# Designing a minibinder for a bacterial polymerase nucleotidyl transferase domain-containing protein

Target sequence: MKLSREEEIWLRAYCDELKKQLPGQIDRLSVFGSKARGKTHLESDLDILVIINSENASQKREARRIGYFLAADGKVIPSIIAYSRQEWDRRKSSGSSFRRAVERDEVRIL

Starting binder sequence: MSERFSKEELILLARRALEAIERAADDEERGERQFFRAVALMERYGMHEVARRFRRELKAFLEEQ

Backbone model:
């Protein structure tokens, strides 16, 4: 995994705020994609996966908004994908190529 | 590779992405991703003041939530 200093700072803050604002509701926080593989320009998106314990759609949106608020100063280009655990599990059952690519390269933060 | 967008196109893309975010439209998630990409490209094109203004608008909106 290869992140800029600004990306590391953002990721730490995001992890802390998720724990604070959504306690007990975050099943997984991972970096995936090119930055997880360490084969990227600094200007590539920072691809983030968040898996929520709840099936409540508003908590997925809140998880994304927490991250985007922290990124609003423009030093990081996050791309946050939030799933419920059920939605994530369904992608394993369906043989999703997206899920397989993520699992190959993801770096778990939580 | 060659640039995909003119400066005017980047401004339009960022504006429309921000509008999708503000209205919580069906394409809100796409708007979130496109907003940050458009602003990052503005920075690469030297459009620093325009990019800063867009970032300020998004931050103000998210704070009001």
């Amino acid at each position: 995994m290869k992140l800029s200093r600004e990306e590391e700072i953002w990721l730490r803050a995001y992890c802390d705020e998720l724990k604070k604002q959504l306690p007990g509701q975050i099943d997984r926080l991972s970096v995936f994609g090119s930055k997880a593989r360490g084969k990227t320009h600094l200007e590539s998106d920072l691809d983030i996966l968040v898996i929520i314990n709840s099936e409540n759609a508003s908590q997925k949106r809140e998880a994304r908004r927490i991250g985007y608020f922290l990124a609003a100063d423009g030093k990081v280009i996050p791309s946050i994908i939030a799933y419920s655990r059920q939605e994530w599990d369904r992608r394993k059952s369906s043989g999703s190529s997206f899920r397989r690519a993520v699992e190959r390269d993801e770096v778990r933060i939580l | 590779m060659s640039e995909r967008f003119s400066k005017e196109e980047l401004i339009l893309l960022a504006r429309r992405a921000l509008e999708a975010i503000e209205r919580a439209a069906d394409d809100e998630e796409r708007g979130e991703r496109q907003f940050f990409r458009a602003v990052a490209l503005m920075e690469r094109y030297g459009m620093h003041e325009v990019a800063r203004r867009f970032r300020r608008e998004l931050k103000a909106f998210l704070e009001e939530q």

Nothing here has been tested in the laboratory, so every structure and every effect on binding is a model's prediction.

## The faces of binder helices 2 and 3

Q: The first variant makes the replacements A24->M and L62->V. Binder A24, in a loop, grazes target R61, while L62, on helix 3, rests against target Y68 and F69. Is less affinity predicted than for the starting design?

A: No, the predicted affinity is about the same, and the starting design stays. M24 finds no lasting partner, and V62 only brushes target R65. The binder shifts, losing some contacts while its E32 gains a salt bridge to target R65 and its F36 reaches target F69. Gains and losses may cancel.

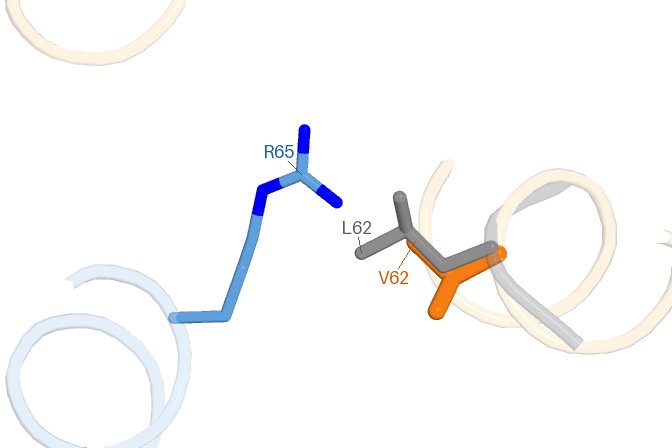
L62->V near target R65, with the old side chain gray, the new one orange and target residues blue. Dashes in these pictures mark polar contacts in a single prediction; the discussion ignores those that don't recur across predictions.

Q: On binder helix 2, E28 forms salt bridges with target R61 and R65, and F36 lies against target Y68, A71 and I77. What would you expect E28->L with F36->L to do to binding?

A: They are predicted to weaken it greatly, and the model cannot place the binder reliably. Leucine offers neither a charge for the arginines nor a ring for the hydrophobic patch, and either loss could be responsible.

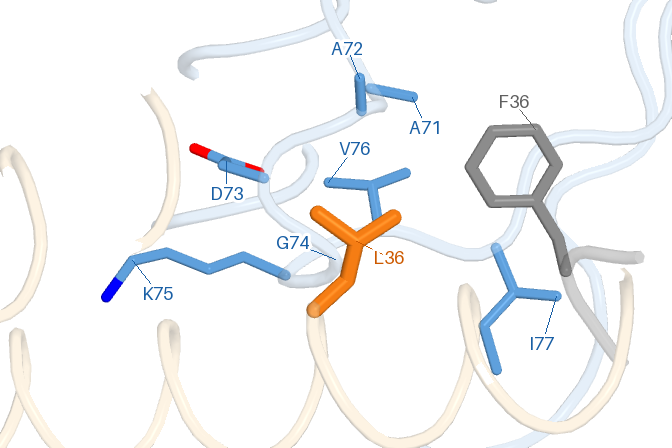
F36->L beside the target stretch from A71 to I77.

Q: Now combine E28->L, F36->E and R37->E. Binder E28 and F36 have the partners just described, and R37 pairs with target D45. Does this reduce the modelled hold on the target?

A: Yes, severely, and no trustworthy pose emerges. In the earlier arrangement, E36 would bring charge to a nonpolar surface, E37 would face another acid, and L28 could form no salt bridge. The variant cannot separate these possible costs.

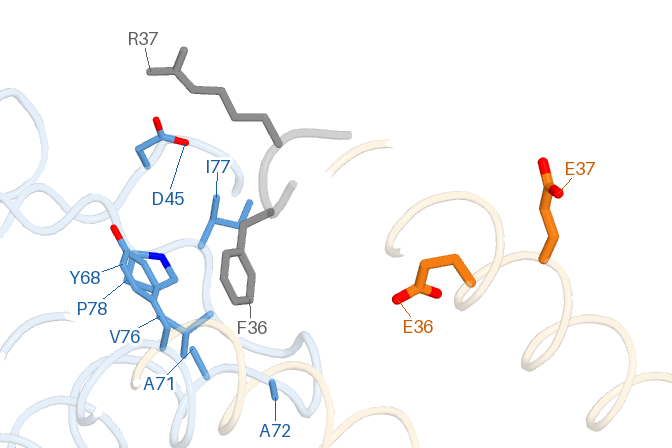
F36->E and R37->E with target D45, Y68, A71 and I77.

Q: Take F36->K alone, replacing the binder ring that covers target Y68, A71 and I77. Does predicted binding rise?

A: No, it falls sharply, leaving the binder's position uncertain. This time the loss belongs to position 36 alone. A flexible, charged lysine is probably a poor substitute for a broad aromatic surface on this patch.

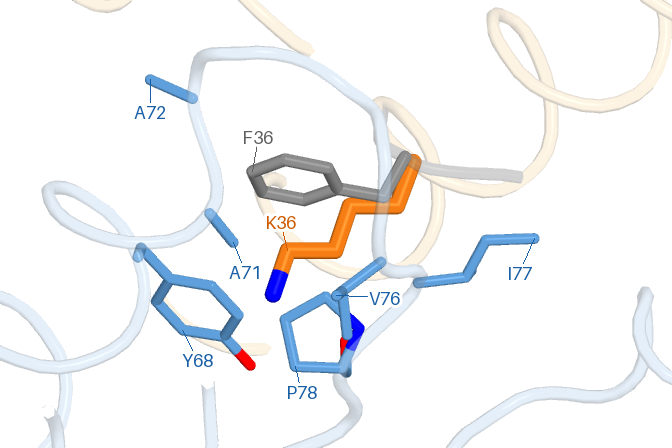
F36->K with target Y68, A71, I77 and P78.

Q: Binder R33 lightly touches target Y68 and S79, and L62 leans on target Y68 and F69. With R33->L and L62->Y, is the binder expected to hold on as well as before?

A: No, the predicted hold is far poorer, with no dependable pose. Tyrosine may be too bulky beside the target's rings, though losing R33 could also matter. The starting design is still the best design so far.

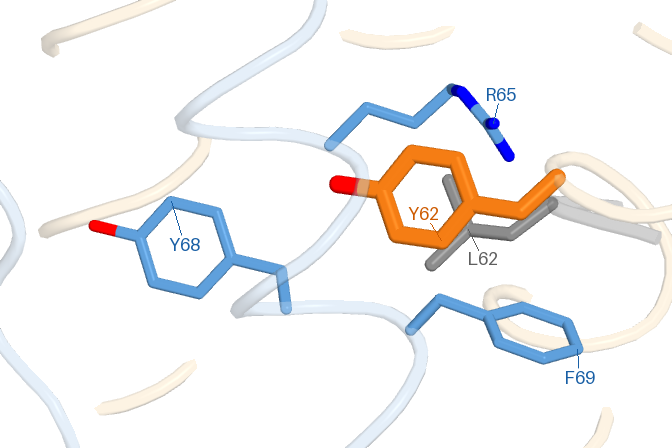
L62->Y with target R65, Y68 and F69.

Q: Next come F36->W, at the binder's contact with target Y68, A71 and I77, and R56->Q, at a helix 3 position with no regular target partner. Does this variant retain less predicted affinity?

A: No, it is predicted to have more, and it becomes the best design so far. W36 keeps the old contacts and adds target P78, while Q56 stays out of contact. Binder R55 also gains hydrogen bonds to the backbone of target A71 and G74. The larger ring plausibly covers the patch better, although the two replacements are not tested separately.

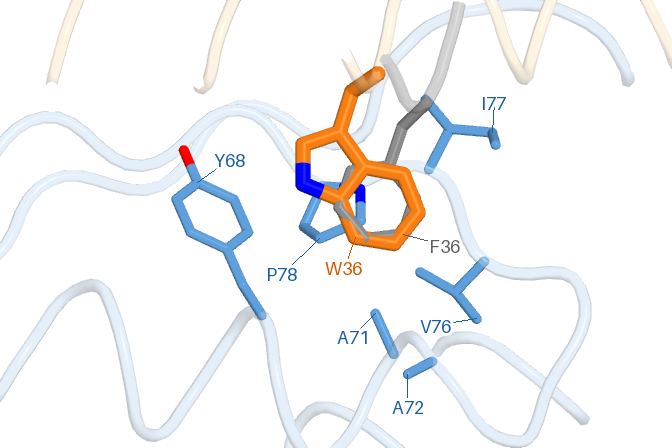
F36->W with target Y68, A71, I77 and P78.

Q: Binder E29 forms a salt bridge with target R64. Binder R55 hydrogen-bonds to the backbone of target A71 and G74 and lies along A72 and K75. What should E29->W with R55->F do to binding?

A: The model predicts a large loss and finds no convincing placement, so neither is kept. Tryptophan cannot pair with arginine as an acid does, and phenylalanine cannot donate side-chain hydrogen bonds to backbone carbonyls. Either missing interaction might account for the result.

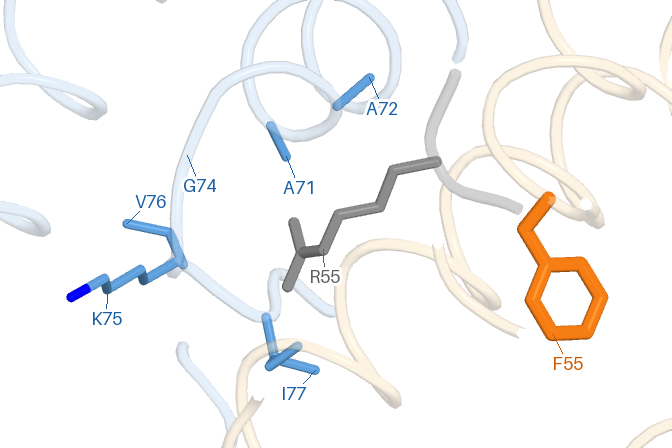
R55->F with target A71, A72, G74 and K75.

## The rim of the interface

Q: Binder E64, near the end of helix 3, makes no persistent contact with the target. Does E64->S loosen the modelled hold?

A: No, the predicted hold becomes much firmer, and this is now the best design so far. S64 makes no persistent contact either, so the contacts do not explain this large gain.

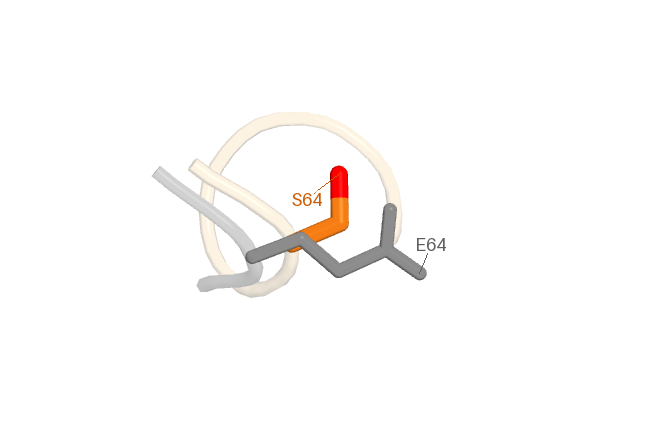
E64->S, with no target residue near enough to be drawn.

Q: Binder K59 lies against target F69, A72 and D73, forming a salt bridge with D73, and binder E63 also touches F69. Does computed binding rise after K59->D and E63->V?

A: No, it falls steeply, and the pair is dropped. The binder adopts a different pose in which neither new residue keeps a target contact. Aspartate would probably repel target D73, and both shorter side chains may struggle to reach F69.

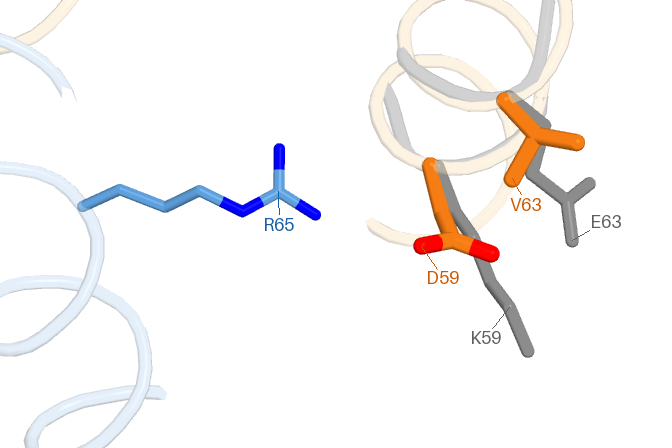
K59->D and E63->V, shown with target R65.

Q: Binder A40 sits against target I77, while binder R53 has no regular partner on the target. After A40->G and R53->S, is the predicted hold still as good?

A: Yes, and even better, so both enter the best design so far. G40 only skims target I77, S53 remains out of contact, and binder L62 loses touch with target Y68. These reduced contacts offer no evident reason for the improvement.

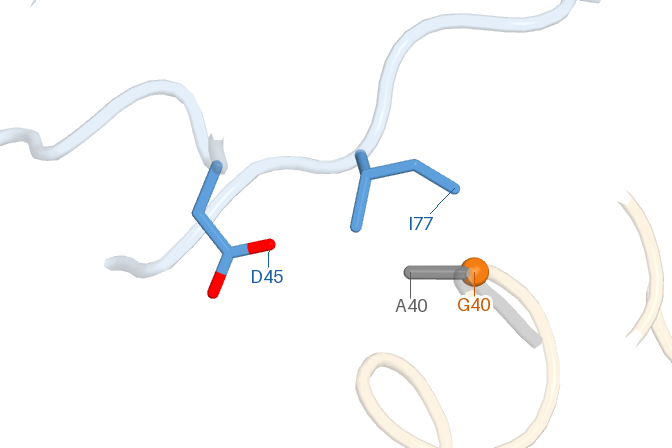
A40->G with target D45 and I77.

Q: Consider A24->G, R30->E and R37->K together. Binder A24 grazes target R61 and R65, while R30 and, by this stage, R37 have no stable target contacts. Is less affinity predicted?

A: No, more is predicted, and all three join the best design so far. None of the new residues touches the target consistently. A less positive binder might suit the target's cluster of R61, R64 and R65, but that is conjecture, and no single replacement can take the credit.

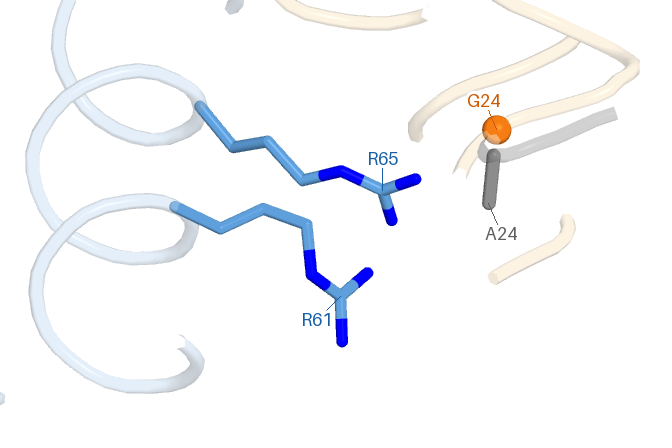
A24->G with target R61 and R65.

Q: Binder W36 covers target Y68, A71, I77 and P78, while S53 and Q56 have no lasting target partners. What would you expect from restoring the original residues with W36->F, S53->R and Q56->R?

A: Predicted binding is much weaker, so the reversions are discarded. F36 reaches the same target residues and the arginines stay out of contact, but binder R55 loses a hydrogen bond it has acquired to the backbone of target V76. The smaller ring or the added positive charge could be responsible, so tryptophan's own contribution remains unsettled.

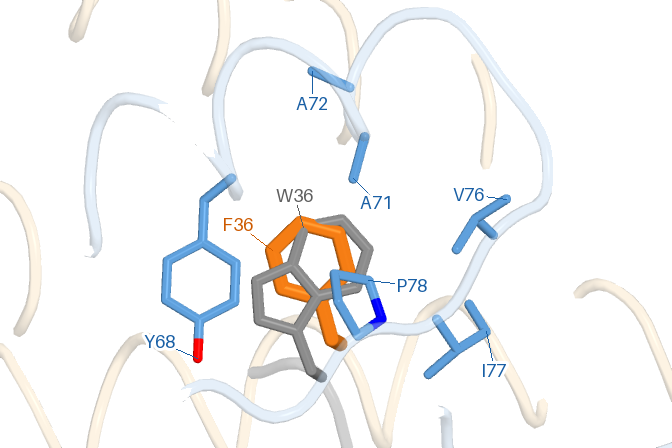
W36->F with target Y68, A71, I77 and P78.

Q: Binder V39 brushes target I77, and binder E63 rests on target F69. Do V39->I and E63->A reduce the predicted hold?

A: No, it is essentially unaffected, and the variant is not adopted. I39 has no lasting contact, and A63 only just reaches F69. Both contacts seem dispensable, which suggests that K59->D may have been the costlier partner of E63->V earlier.

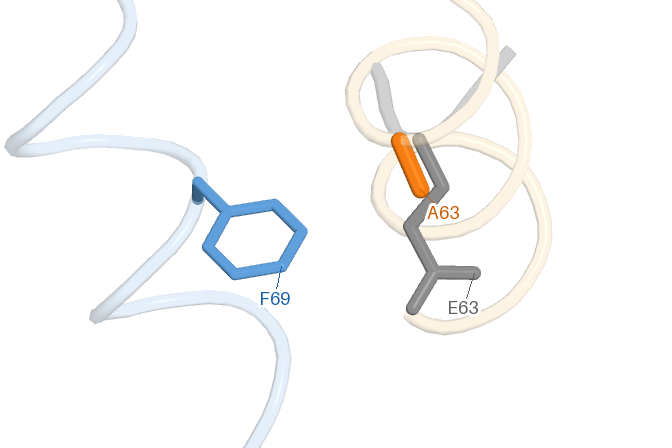
E63->A with target F69.

## The binder's framework

Q: Binder V50 and A51 lie in helix 3, neither in sustained contact with the target. Does modelled binding rise after V50->T and A51->G?

A: No, it drops heavily, and the pose becomes unreliable, so both are rejected. There are no direct contacts to explain this. Threonine is more polar than valine and glycine tends to destabilize helices, so the pair may unsettle the helix that presents binder R55 and K59.

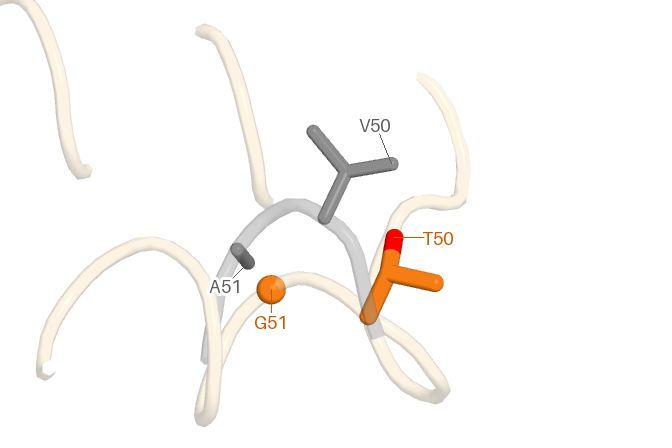
V50->T and A51->G, with no target residue close enough to show.

Q: Binder F5, in a loop, and D27, on helix 2, also lack regular target contacts. With F5->N and D27->Q, is the binder predicted to hold on as well?

A: Yes, about as well, and the best design so far is unchanged. Neither new residue engages the target, which probably explains the indifference.

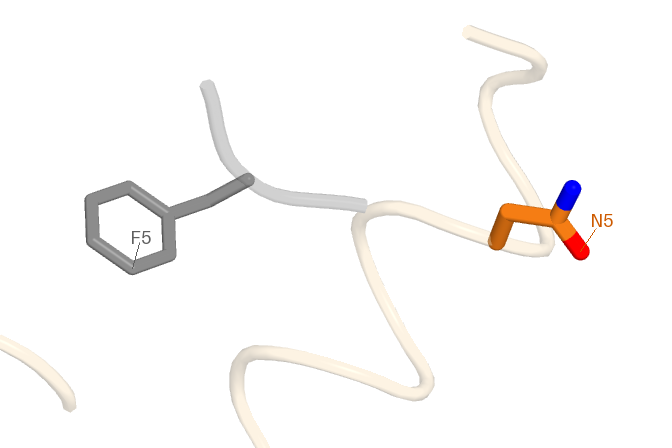
F5->N, with no target residue within the close-up.

## The charged contacts and their neighbours

Q: Binder E28 lies along target R61 and pairs with R65, while binder E32 pairs with target R64 and touches Y68. Do E28->D and E32->D leave less predicted affinity?

A: Yes, plainly less, so the glutamates stay. D28 forms salt bridges with target R61, R64 and R65, and D32 pairs with R64 and R65 while still touching Y68. However, binder E29 loses its bridge to R64. Extra ion pairs evidently guarantee nothing: the shorter aspartates may impose poorer geometry, and they generally favor helices less than glutamates do.

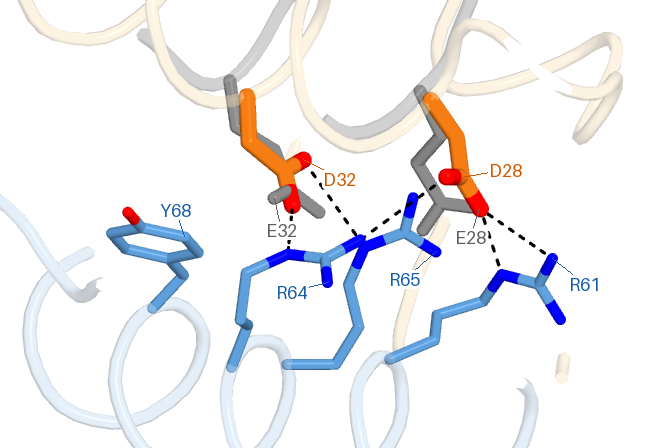
E28->D and E32->D with target R61, R64, R65 and Y68.

Q: Binder L10, on helix 1, has no steady partner on the target. What would you expect L10->V to do to binding?

A: The model predicts little or no change, and L10 is retained. V10 also stays clear of the target, and the fold apparently tolerates the smaller hydrophobic side chain.

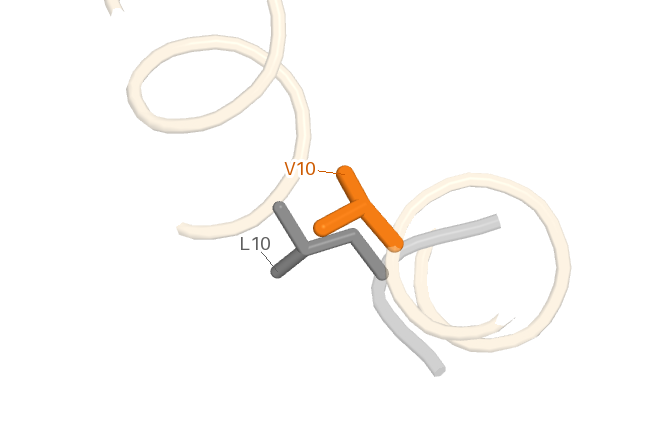
L10->V, with no target residue nearby to draw.

Q: Binder E29 has its salt bridge with target R64, and binder L62 now lies against target R65 and F69. Do E29->L and L62->N reduce the computed hold?

A: Yes, greatly, and neither is kept. In a different pose, L29 still touches R64 but cannot pair with its charge, while N62 hydrogen-bonds to R65 and leaves F69. That hydrogen bond seems insufficient to repay the lost ion pair and hydrophobic contact.

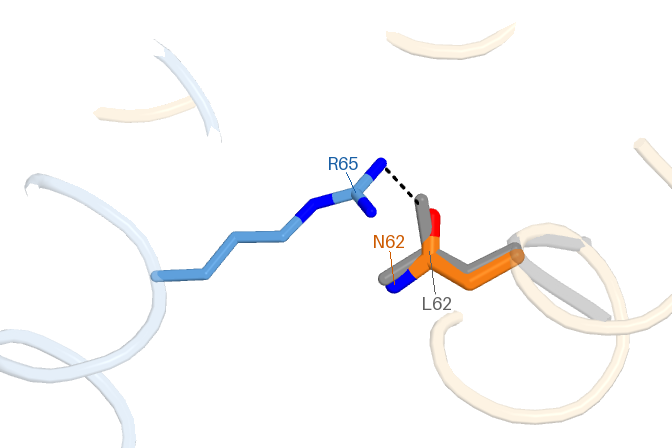
L62->N with target R65.

Q: Binder W36 spans target Y68, A71, I77 and P78, and binder R44 forms a salt bridge with target E43. Does predicted binding rise after W36->I and R44->Y?

A: No, it falls a long way, with no credible pose, and both are discarded. Isoleucine is hydrophobic but probably too compact to cover the patch, echoing the variant with leucine there. The loss of R44's charge could contribute too.

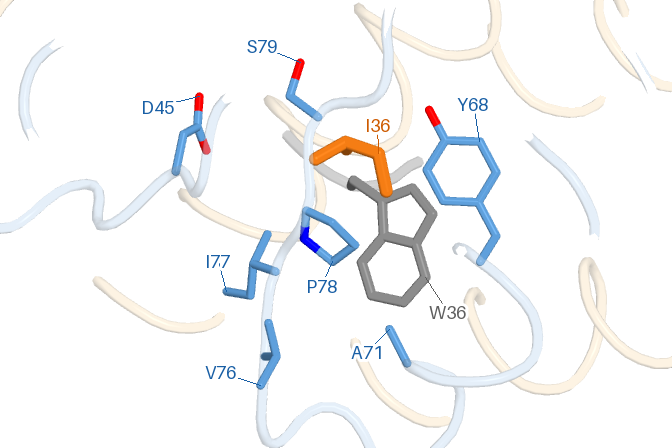
W36->I with target Y68, A71, I77 and P78.

## The whole interface

The best design overall carries A24->G, R30->E, F36->W, R37->K, A40->G, R53->S, R56->Q and E64->S. It is predicted to bind far better than the starting design, with a confidently modelled interface.

Final binder sequence: MSERFSKEELILLARRALEAIERGADDEEEGERQFWKAVGLMERYGMHEVARSFRQELKAFLESQ

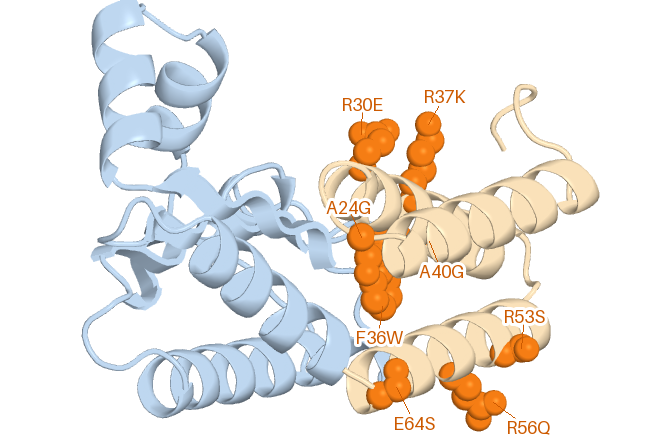
The final complex, with the target pale blue, the binder pale orange and the side chains that differ from the start as orange spheres.

The predictions favor a large aromatic side chain at binder position 36, covering target Y68, A71, I77 and P78. Tryptophan appears in the best design, and every variant with a nonaromatic residue there fares far worse. Beside it, they favor glutamates at binder positions 28, 29 and 32, facing target R61, R64 and R65, with binder R44 paired to target E43.

On binder helix 3, the favored arrangement has R55 hydrogen-bonding to the backbone of target A71, G74 and V76, K59 pairing with target D73, and a modest hydrophobic residue at 62 near target R65 and F69. Binder E63 also touches F69 but appears replaceable. Serine at binder position 64 gives a large predicted gain that the contacts leave unexplained.

The predictions argue against charged or aliphatic residues at binder position 36, shortening or neutralizing the interface glutamates, removing the positive charges at 44, 55 and 59, restoring arginines at 53 and 56, placing tyrosine or asparagine at 62, and pairing threonine at 50 with glycine at 51. Most of these warnings come from combined replacements, so they apply more securely to the combinations than to any one residue.